Side-chain recognition between a nanobody and a bacterial DUF4145 domain-containing protein

Target, the DUF4145 domain-containing protein: MIRRLIETLIIESFEKNNISHTIKNQTGDFFYLSDLISKTLTESSWNLSRNARQALPKLKDIGDKSAHSRRFNAVRNDIDKINPQIRVVVQELVYLAGLK

Starting nanobody (VHH): QVQLQESGGGLVQAGGSLRLSCAASGGVSSILFMAWFRQAPGKAREFAAGILVKRGRTDYEDSVKGRFTISRDNAKNTMYLQMNSLKPEDTAVYYCAAISLEPDPNTGEKILNYYWGKGTQVTVSS

In silico complex, binder last:
């Protein structure tokens, strides 16, 4: 559930800034979490907080592992370790998307 | 302390339609995201569709895209899943889920809370 929320919030943040075309592939489909995070980190339209800039790469690493591995079922312990980072990212993205 | 109540499940023939409802109550103003998950017999629970509550942005799992439509009535705090062109493989228990971002009353720090309904059975006969 949290993966889908973060992807949706990133897409909404890019839509709010009229740059959602930069997060679509050649067929018009939105990127998945890992690439969405990479685009979020490099986007010049906003200034991420220090905490968000530190937290997003950690979520990207989990996104890369889940895309290629059935070991995603072992991710529960990794999620418990990054719960503070998940919260920081969600709060930042809610701000960027203009959601209160 | 959000409570979620699903309804609208049942038995339907392949090619048919059903509409699921999920009524939210309690601290509904803090709900950020609502979703439908489903669990087929002997399988893990999987995402089907989601909606970003205040902006209405939707997200669909590939296997339901084009057949299912998620929507929300903000005045009623109720989410819907319109399921069309149903297939036997859509047979599952469907769960309503929500994520909220709520302030801790002691610290004021916002925290994520996760809520689940009890589920509603959908059975699609061939």
């Amino acid at each position: 559930m949290i993966r889908r929320l973060i992807e949706t919030l990133i897409i909404e943040s890019f839509e709010k800034n009229n740059i959602s075309h930069t997060i679509k592939n050649q067929t018009g489909d939105f990127f998945y979490l890992s690439d969405l995070i990479s685009k979020t980190l490099t986007e010049s339209s906003w200034n991420l907080s220090r905490n968000a800039r530190q937290a997003l790469p950690k979520l990207k690493d989990i996104g890369d592992k889940s895309a290629h591995s059935r070991r995603f079922n072992a991710v529960r312990n990794d999620i418990d370790k990054i719960n503070p980072q998940i919260r920081v990212v969600v709060q930042e993205l809610v701000y960027l998307a203009g959601l209160k | 302390q959000v409570q979620l109540q699903e309804s609208g499940g049942g038995l339907v023939q392949a090619g048919g339609s059903l509409r699921l409802s999920c009524a939210a109550s309690g601290g509904v103003s803090s709900i950020l995201f609502m979703a439908w998950f489903r669990q087929a017999p002997g399988k893990a629970r999987e995402f089907a569709a989601g909606i970003l509550v205040k902006r209405g942005r939707t997200d669909y799992e590939d296997s339901v895209k084009g057949r299912f439509t998620i929507s929300r009535d903000n005045a009623k705090n109720t989410m819907y899943l319109q399921m069309n062109s149903l297939k036997p493989e859509d047979t599952a228990v469907y769960y309503c889920a929500a994520i909220s971002l709520e302030p801790d009353p002691n610290t004021g720090e916002k925290i994520l809370n996760y809520y689940w309904g009890k589920g509603t059975q959908v059975t699609v006969s061939s």

The site centered on the target's N-terminal helix and a later helix bearing Ile86, Arg87 and Val90. Met1, Ile2 and Leu5 offered nonpolar surface, bordered by charged Arg4, Glu12 and Glu15. All structures were computed, so every effect on binding is a prediction rather than a measurement.

Numbering is sequential along each chain, not by an antibody scheme. Mutated residues belong to the binder, and their partners to the target. Each round modified the incumbent, the best design up to that point.

Round 1. Phe33→Thr/Leu112→Asp changed a CDR1 ring resting on Met1, Arg4 and Leu5, and a CDR3 leucine lying against Ile86, Arg87 and Val90. With both present, the binder's predicted hold loosened greatly, and the starting design remained the incumbent. No reliable complex emerged. Stripping nonpolar surface from two patches at once was the likely cause.

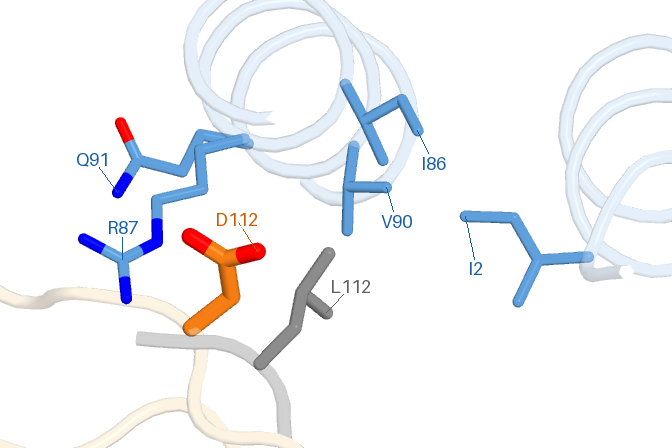
Leu112→Asp near target Ile86, Arg87 and Val90, with the old side chain gray, the new one orange and target residues blue. Only one of the repeated predictions is pictured each time, with dashes for its possible hydrogen bonds; a bond that most other predictions lack is treated as absent in the text.

Round 2. Ala98→Arg/Leu101→Lys altered two CDR3 residues, the first grazing Met1 and the second resting on Gln91. Predicted binding worsened, and the pair was dropped. Arg98 still only grazed Met1, Lys101 merely brushed Val94, and binder Ile99 lost Ile2. The new charges apparently gained nothing to offset the lost packing.

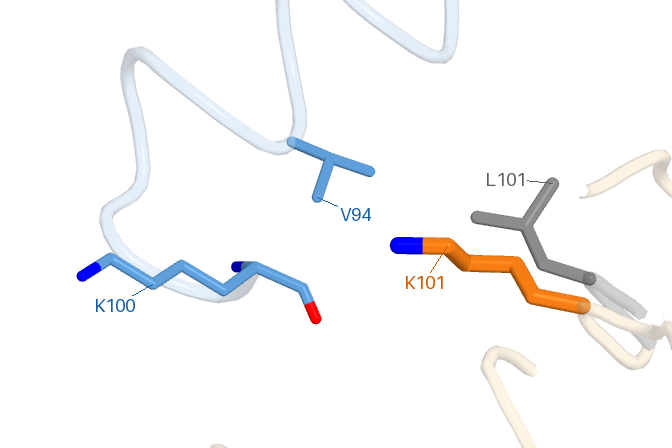
Leu101→Lys near target Val94 and Lys100, with the old binder laid onto the new pose.

Round 3. Leu52→Val/Leu112→Tyr replaced the CDR2 leucine touching Thr8, Leu9, Glu12 and Leu99, along with the leucine on Ile86, Arg87 and Val90. The swap gave a far weaker binder in prediction and was discarded. The complex could not be modeled with confidence. Valine may have been too short, or tyrosine too bulky.

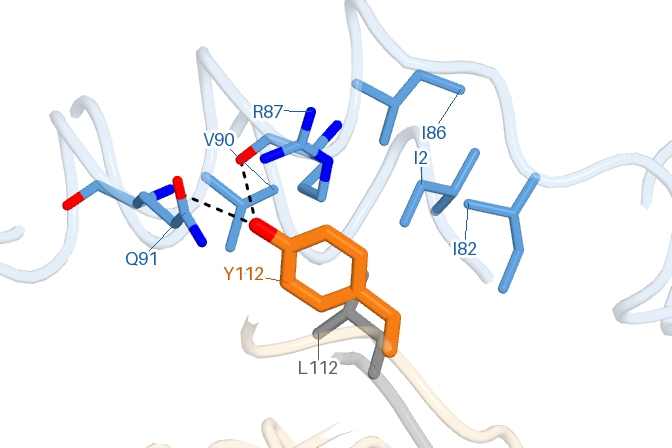
Leu112→Tyr among target Ile2, Ile86, Arg87 and Val90.

Round 4. Phe33→Tyr/Arg57→Tyr added a hydroxyl to the ring on Met1, Arg4 and Leu5, and removed a CDR2 arginine that lay along Thr8 and Ile11 and formed salt bridges with Glu12 and Glu15. The computed association was disfavored relative to the incumbent, which stayed. Tyr33 kept the same partners. Tyr57 touched Thr8, Ile11 and Glu12, but the neutral ring lost both salt bridges, the likelier source of the decline.

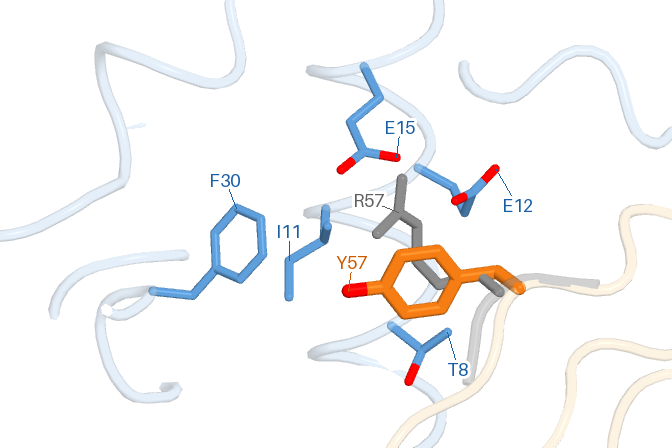
Arg57→Tyr beside target Thr8, Ile11, Glu12 and Glu15.

Round 5. Ile99→Gln/Glu109→Lys changed a CDR3 isoleucine against Met1, Ile2 and Leu5 and reversed a charge paired with Arg87. With these mutations the modeled grip slackened, and neither was kept. Gln99 lost Ile2, Lys109 made no salt bridge, and binder Leu112 left Val90. A polar amide probably suited the nonpolar patch poorly, as did lysine the neighboring arginine.

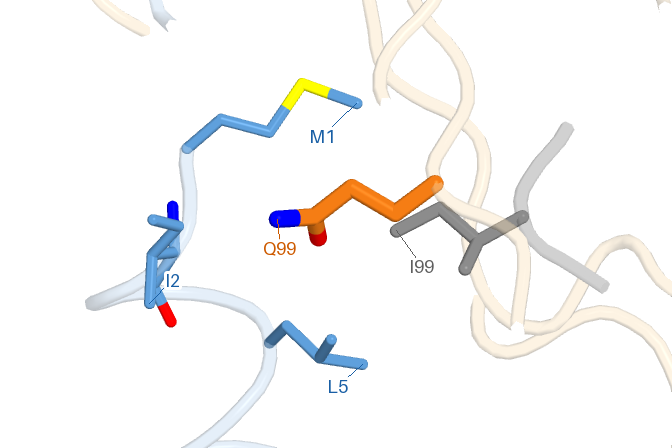
Ile99→Gln near target Met1, Ile2 and Leu5.

Round 6. Leu52→Met/Ile99→Leu/Leu112→Trp reshaped three nonpolar contacts, on the Thr8, Met1 and Val90 patches respectively. Predicted binding deteriorated sharply, and the incumbent stood. No dependable pose was found. All three replacements were hydrophobic, suggesting that shape also mattered, though no single mutation could be blamed.

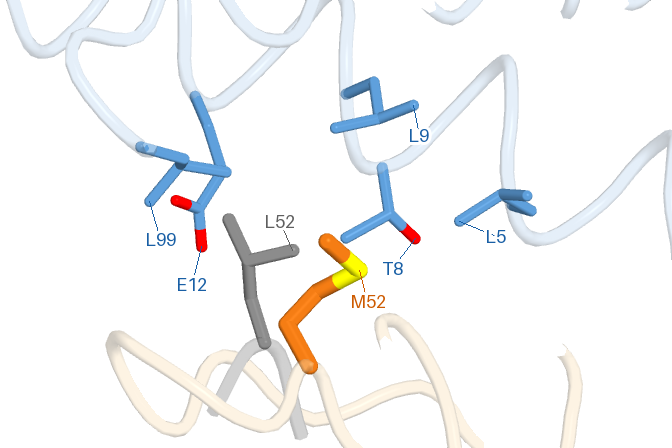
Leu52→Met among target Thr8, Leu9, Glu12 and Leu99.

Round 7. Lys54→Asp/Arg55→Gln took two positive charges from CDR2. Lys54 had grazed target Leu99; Arg55 had rested on Glu12 and Leu99, near the like charge of Lys16, and hydrogen-bonded to the target backbone at Ala97 and Gly98. The exchange yielded a weaker predicted binder and was set aside. Gln55 kept the packing without the hydrogen bonds, and binder Leu52 lost Leu99. Those losses may have contributed, as may an aspartate on a loop facing glutamates.

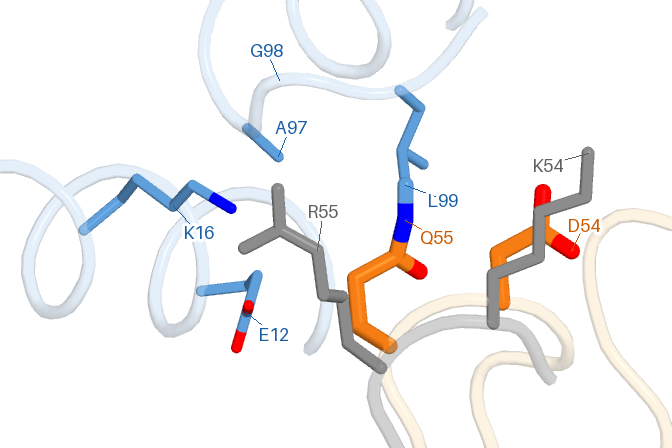
Lys54→Asp/Arg55→Gln near target Glu12, Lys16 and Leu99.

Round 8. Ile99→Asp/Leu112→Asp placed acids where aliphatic side chains had covered Met1, Ile2 and Leu5, and Ile86, Arg87 and Val90. The modeled association was less favorable than the incumbent's, and the variant was abandoned. Asp99 retained only Leu5, and Asp112 skimmed its neighbors without pairing with Arg87. Binder Leu101 moved from Gln91 to Val90, and the Lys110 backbone bonded to Gln91, but this presumably could not repay desolvating carboxylates against nonpolar surface.

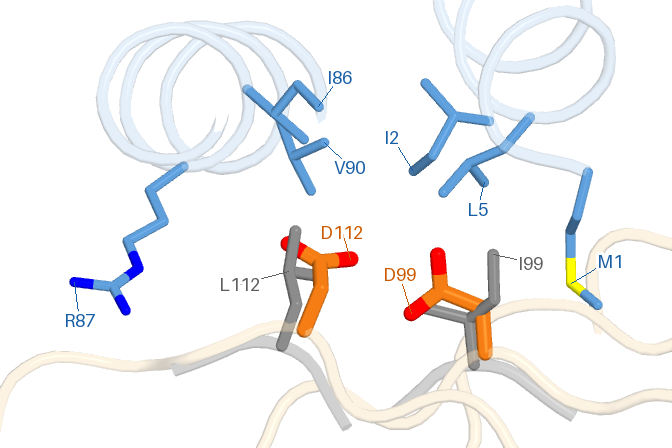
Ile99→Asp/Leu112→Asp near target Met1, Leu5, Arg87 and Val90.

Round 9. Phe33→Leu/Ala35→Thr/Arg57→Gln changed the ring on Met1, Arg4 and Leu5, a CDR1 alanine grazing Met1, and the arginine bridging Glu12 and Glu15. With all three in place, the expected hold weakened greatly, and none was retained. The binder had no credible placement. Losing a broad ring and a paired charge together was a plausible cause.

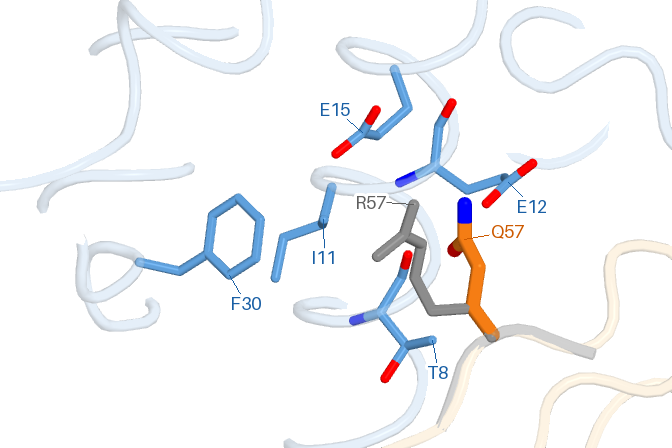
Arg57→Gln near target Glu12 and Glu15, with the variant laid onto the earlier design's pose.

Round 10. Phe33→Val/Arg57→His/Ala97→Trp changed the same ring and arginine and enlarged a CDR3 alanine touching Met1. Computed binding was much worse, leaving the incumbent in place. Again the pose was uncertain. Every variant lacking an aromatic ring at 33 had behaved this way, although each carried other mutations; the tryptophan could not be judged separately.

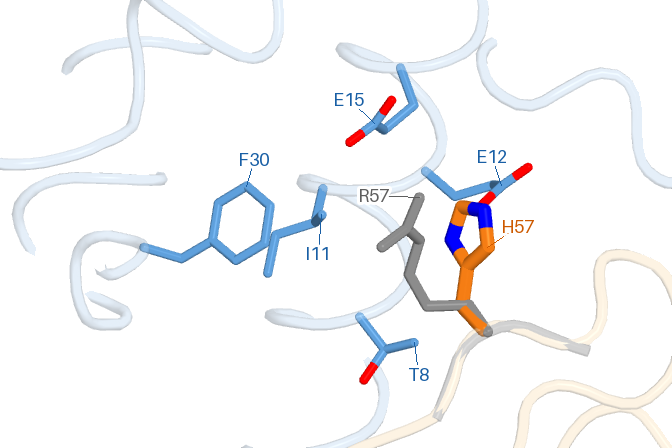
Arg57→His near target Ile11, Glu12 and Glu15, with the variant superposed on the earlier design's pose.

Round 11. Arg55→Thr/Lys110→Met replaced the arginine on Glu12, Leu99 and the nearby target backbone, and a CDR3 lysine whose backbone bonded to Arg87. The resulting design was predicted to bind about like the incumbent and was not adopted. Thr55 touched only Glu12, while Met110 kept the backbone bond and added packing on Gln91. A gain at 110 may have balanced a loss at 55.

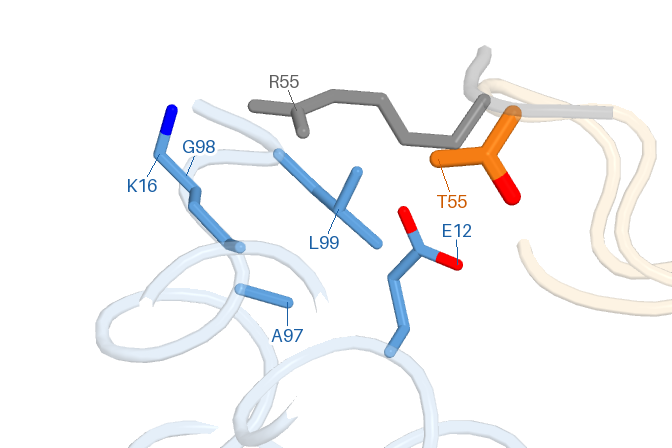
Arg55→Thr near target Glu12, Ala97, Gly98 and Leu99.

Round 12. Phe33→Tyr/Tyr114→Met modified the ring on Met1, Arg4 and Leu5, and a CDR3 tyrosine that only brushed Met1 and Ile2. The predicted association was favored over the incumbent's, and this design took its place. The pose shifted: Met114 packed against Met1, Ile2 and Ile79, binder Ile99 lost Ile2, and Tyr33 kept its predecessor's partners. Flexible methionine probably fitted the nonpolar patch better, though the two mutations were not separated.

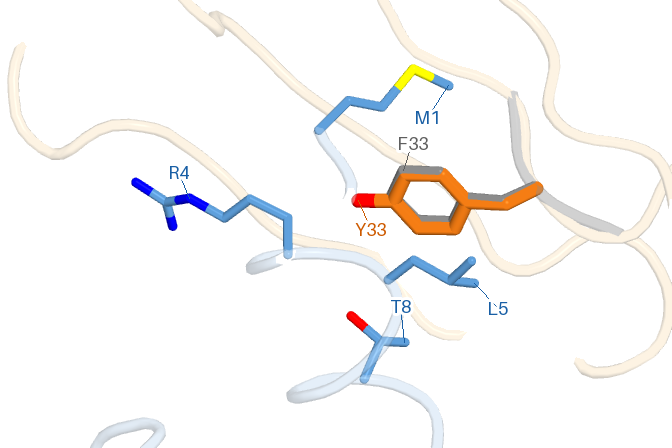
Phe33→Tyr beside target Met1, Arg4 and Leu5, with the old binder laid onto the new pose.

Round 13. Arg57→Tyr/Lys110→Tyr replaced the arginine paired with Glu12 and Glu15 and the lysine backbone-bonded to Arg87. With both tyrosines present, the modeled hold loosened greatly, and they were rejected. Tyr57 packed on Thr8, Ile11, Glu12 and Phe30, while Tyr110 lost the backbone bond and only grazed Arg87 and Gln91. As in round 4, ring packing seemed a poor substitute for salt bridges.

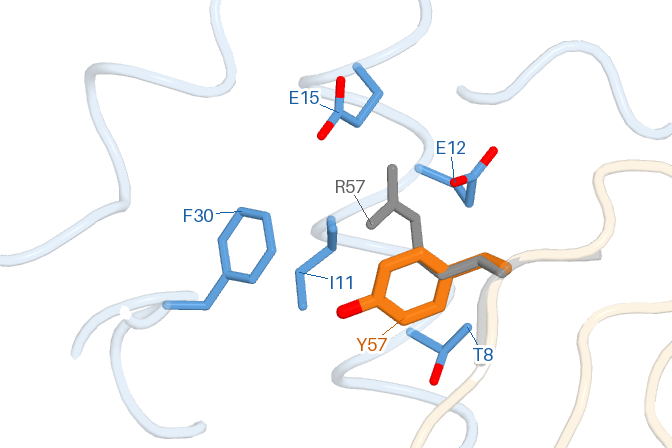
Arg57→Tyr among target Ile11, Glu12, Glu15 and Phe30.

Round 14. Pro103→Arg/Asn113→Trp/Met114→Glu changed three CDR3 residues. Pro103 had no steady partner, Asn113 skimmed Arg76 and Asn77, and Met114 lay on Met1, Ile2 and Ile79. Predicted binding improved, and the variant became the incumbent. Trp113 covered Arg76, Asn77 and Asp78. Glu114 kept Met1 and Ile79, formed a salt bridge with Arg70, and hydrogen-bonded to Asn77, including backbone to backbone. Arg103 stayed clear. Binder Gln1 bonded to Arg76 and Ile99 regained Ile2, although Lys110 lost its bond to Arg87. Docking CDR3 along this short target strand probably explained the gain.

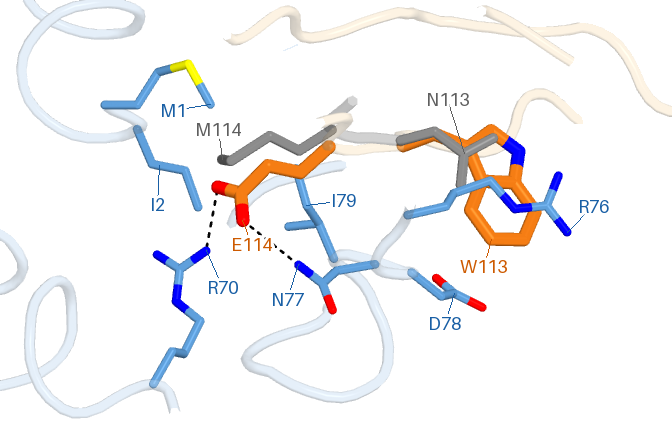
Asn113→Trp/Met114→Glu near target Arg70, Arg76, Asn77, Asp78 and Ile79.

Round 15. Asp59→Asn/Leu112→Val neutralized the CDR2 partner of Arg4 and shortened the leucine on Ile86, Arg87 and Val90, which now also packed and backbone-bonded with Ile79. The swap left a weaker binder by prediction and was not kept. Asn59 bonded to Thr8 in place of the salt bridge. Val112 kept Ile79 and gained a backbone bond to Asp80 but lost Ile86, and binder Gln1 released Arg76. Both charge pairing and reach may have mattered.

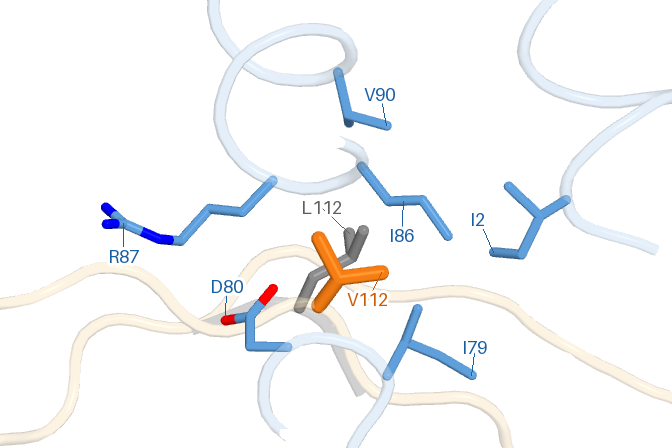
Leu112→Val among target Ile79, Asp80, Ile86 and Val90.

Round 16. Ile99→Val/Lys110→Pro/Trp113→Asn altered the isoleucine on Met1, Ile2 and Leu5, a lysine now only brushing Arg87 and Gln91, and the tryptophan over Arg76 to Asp78. The computed association was strongly disfavored, and the incumbent remained. Val99 kept its partners and Pro110 engaged Arg87 and Gln91, but Asn113 had no steady contact. Binder Gln1, Arg45 and Asp59 lost contacts, while Leu32 and Glu109 gained some. Removing the broad indole from the strand was the likeliest cause.

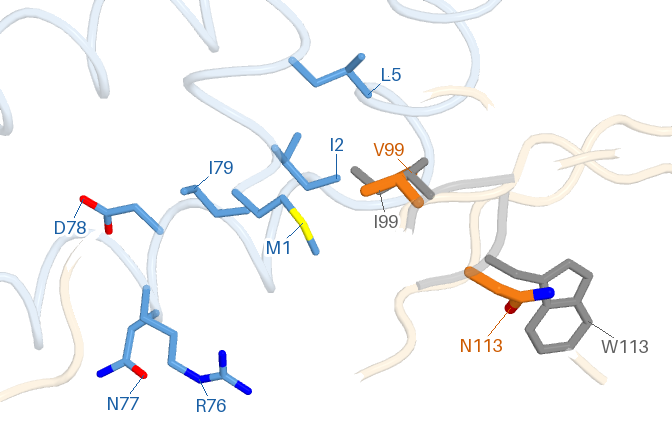
Ile99→Val/Trp113→Asn near target Met1, Leu5, Arg76 and Asp78.

Round 17. Arg55→Trp/Leu101→Thr/Tyr115→Phe replaced the arginine now salt-bridged to Glu12 and still bonded to the target backbone, the leucine on Gln91, and a CDR3 tyrosine on Arg76. With these present, the predicted hold loosened, and the set was dropped. In a shifted pose, Trp55 packed on Glu12 and Val94 without the polar bonds, and neither Thr101 nor Phe115 kept a steady partner. Several small losses probably accumulated.

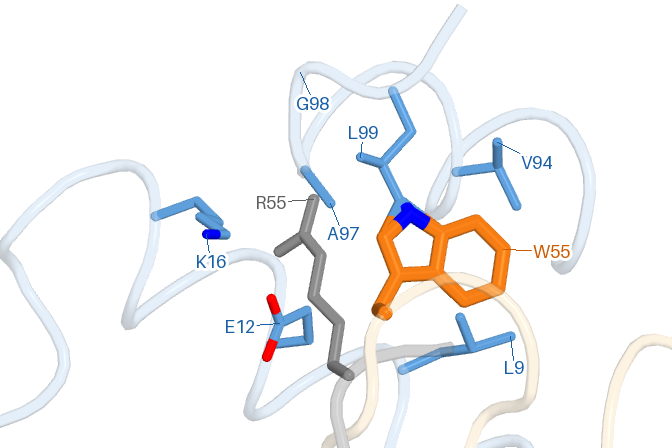
Arg55→Trp near target Glu12, Val94 and Leu99.

Round 18. Ala97→Trp/Lys110→Pro enlarged the alanine on Met1 and replaced the lysine brushing Arg87 and Gln91. Modeled binding improved, and both mutations were kept. Trp97 covered Met1 and Ile2, Pro110 packed on Arg87 and Gln91, and binder Glu114 packed on Asn77. Binder Tyr33 gave up Met1 and Arg4, and Leu52 gave up Leu9. The indole plausibly filled nonpolar space while proline stiffened the loop. Each had appeared earlier in a much poorer variant, so the accompanying residues evidently mattered.

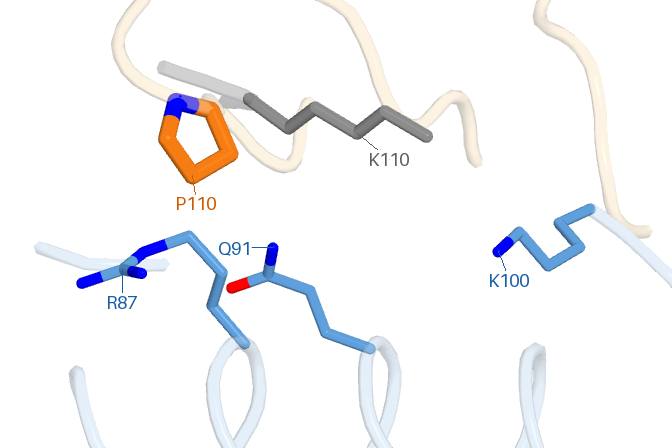
Lys110→Pro beside target Arg87 and Gln91.

The round 18 design was the best overall, with a confidently modeled interface and far better predicted binding than the start. It carried Phe33→Tyr/Ala97→Trp/Pro103→Arg/Lys110→Pro/Asn113→Trp/Tyr114→Glu.

Final nanobody: QVQLQESGGGLVQAGGSLRLSCAASGGVSSILYMAWFRQAPGKAREFAAGILVKRGRTDYEDSVKGRFTISRDNAKNTMYLQMNSLKPEDTAVYYCWAISLERDPNTGEPILWEYWGKGTQVTVSS

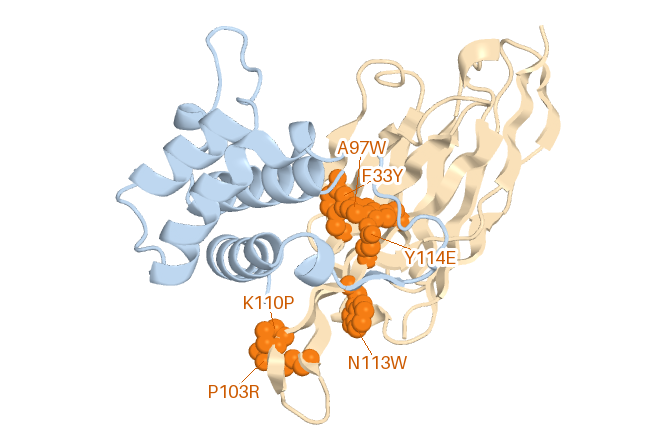
The final complex, with the target pale blue, the binder pale orange and side chains that differ from the start as orange spheres.

The predictions favored nonpolar cover for target Met1, Ile2 and Leu5, supplied by an aromatic ring at binder position 33, tryptophan at 97 and isoleucine at 99. Leucine was favored at binder 52, against Thr8 and Leu99, and at 112, against Ile79, Ile86 and Val90, with Leu101 and Pro110 on Gln91 nearby. At the charged border, the models preferred binder Arg57 for Glu12 and Glu15 and binder Asp59 for Arg4; Arg55 appeared useful but more replaceable. Along the target strand, they favored a broad ring at binder 113, glutamate at 114, and backbone pairing with Asn77 and Ile79.

The predictions argued against polar side chains at binder 99, aspartate or a change of size at 112, small residues at 33 or 113, and neutralizing 57 or 59. Because mutations always came in groups, each preference remained an inference.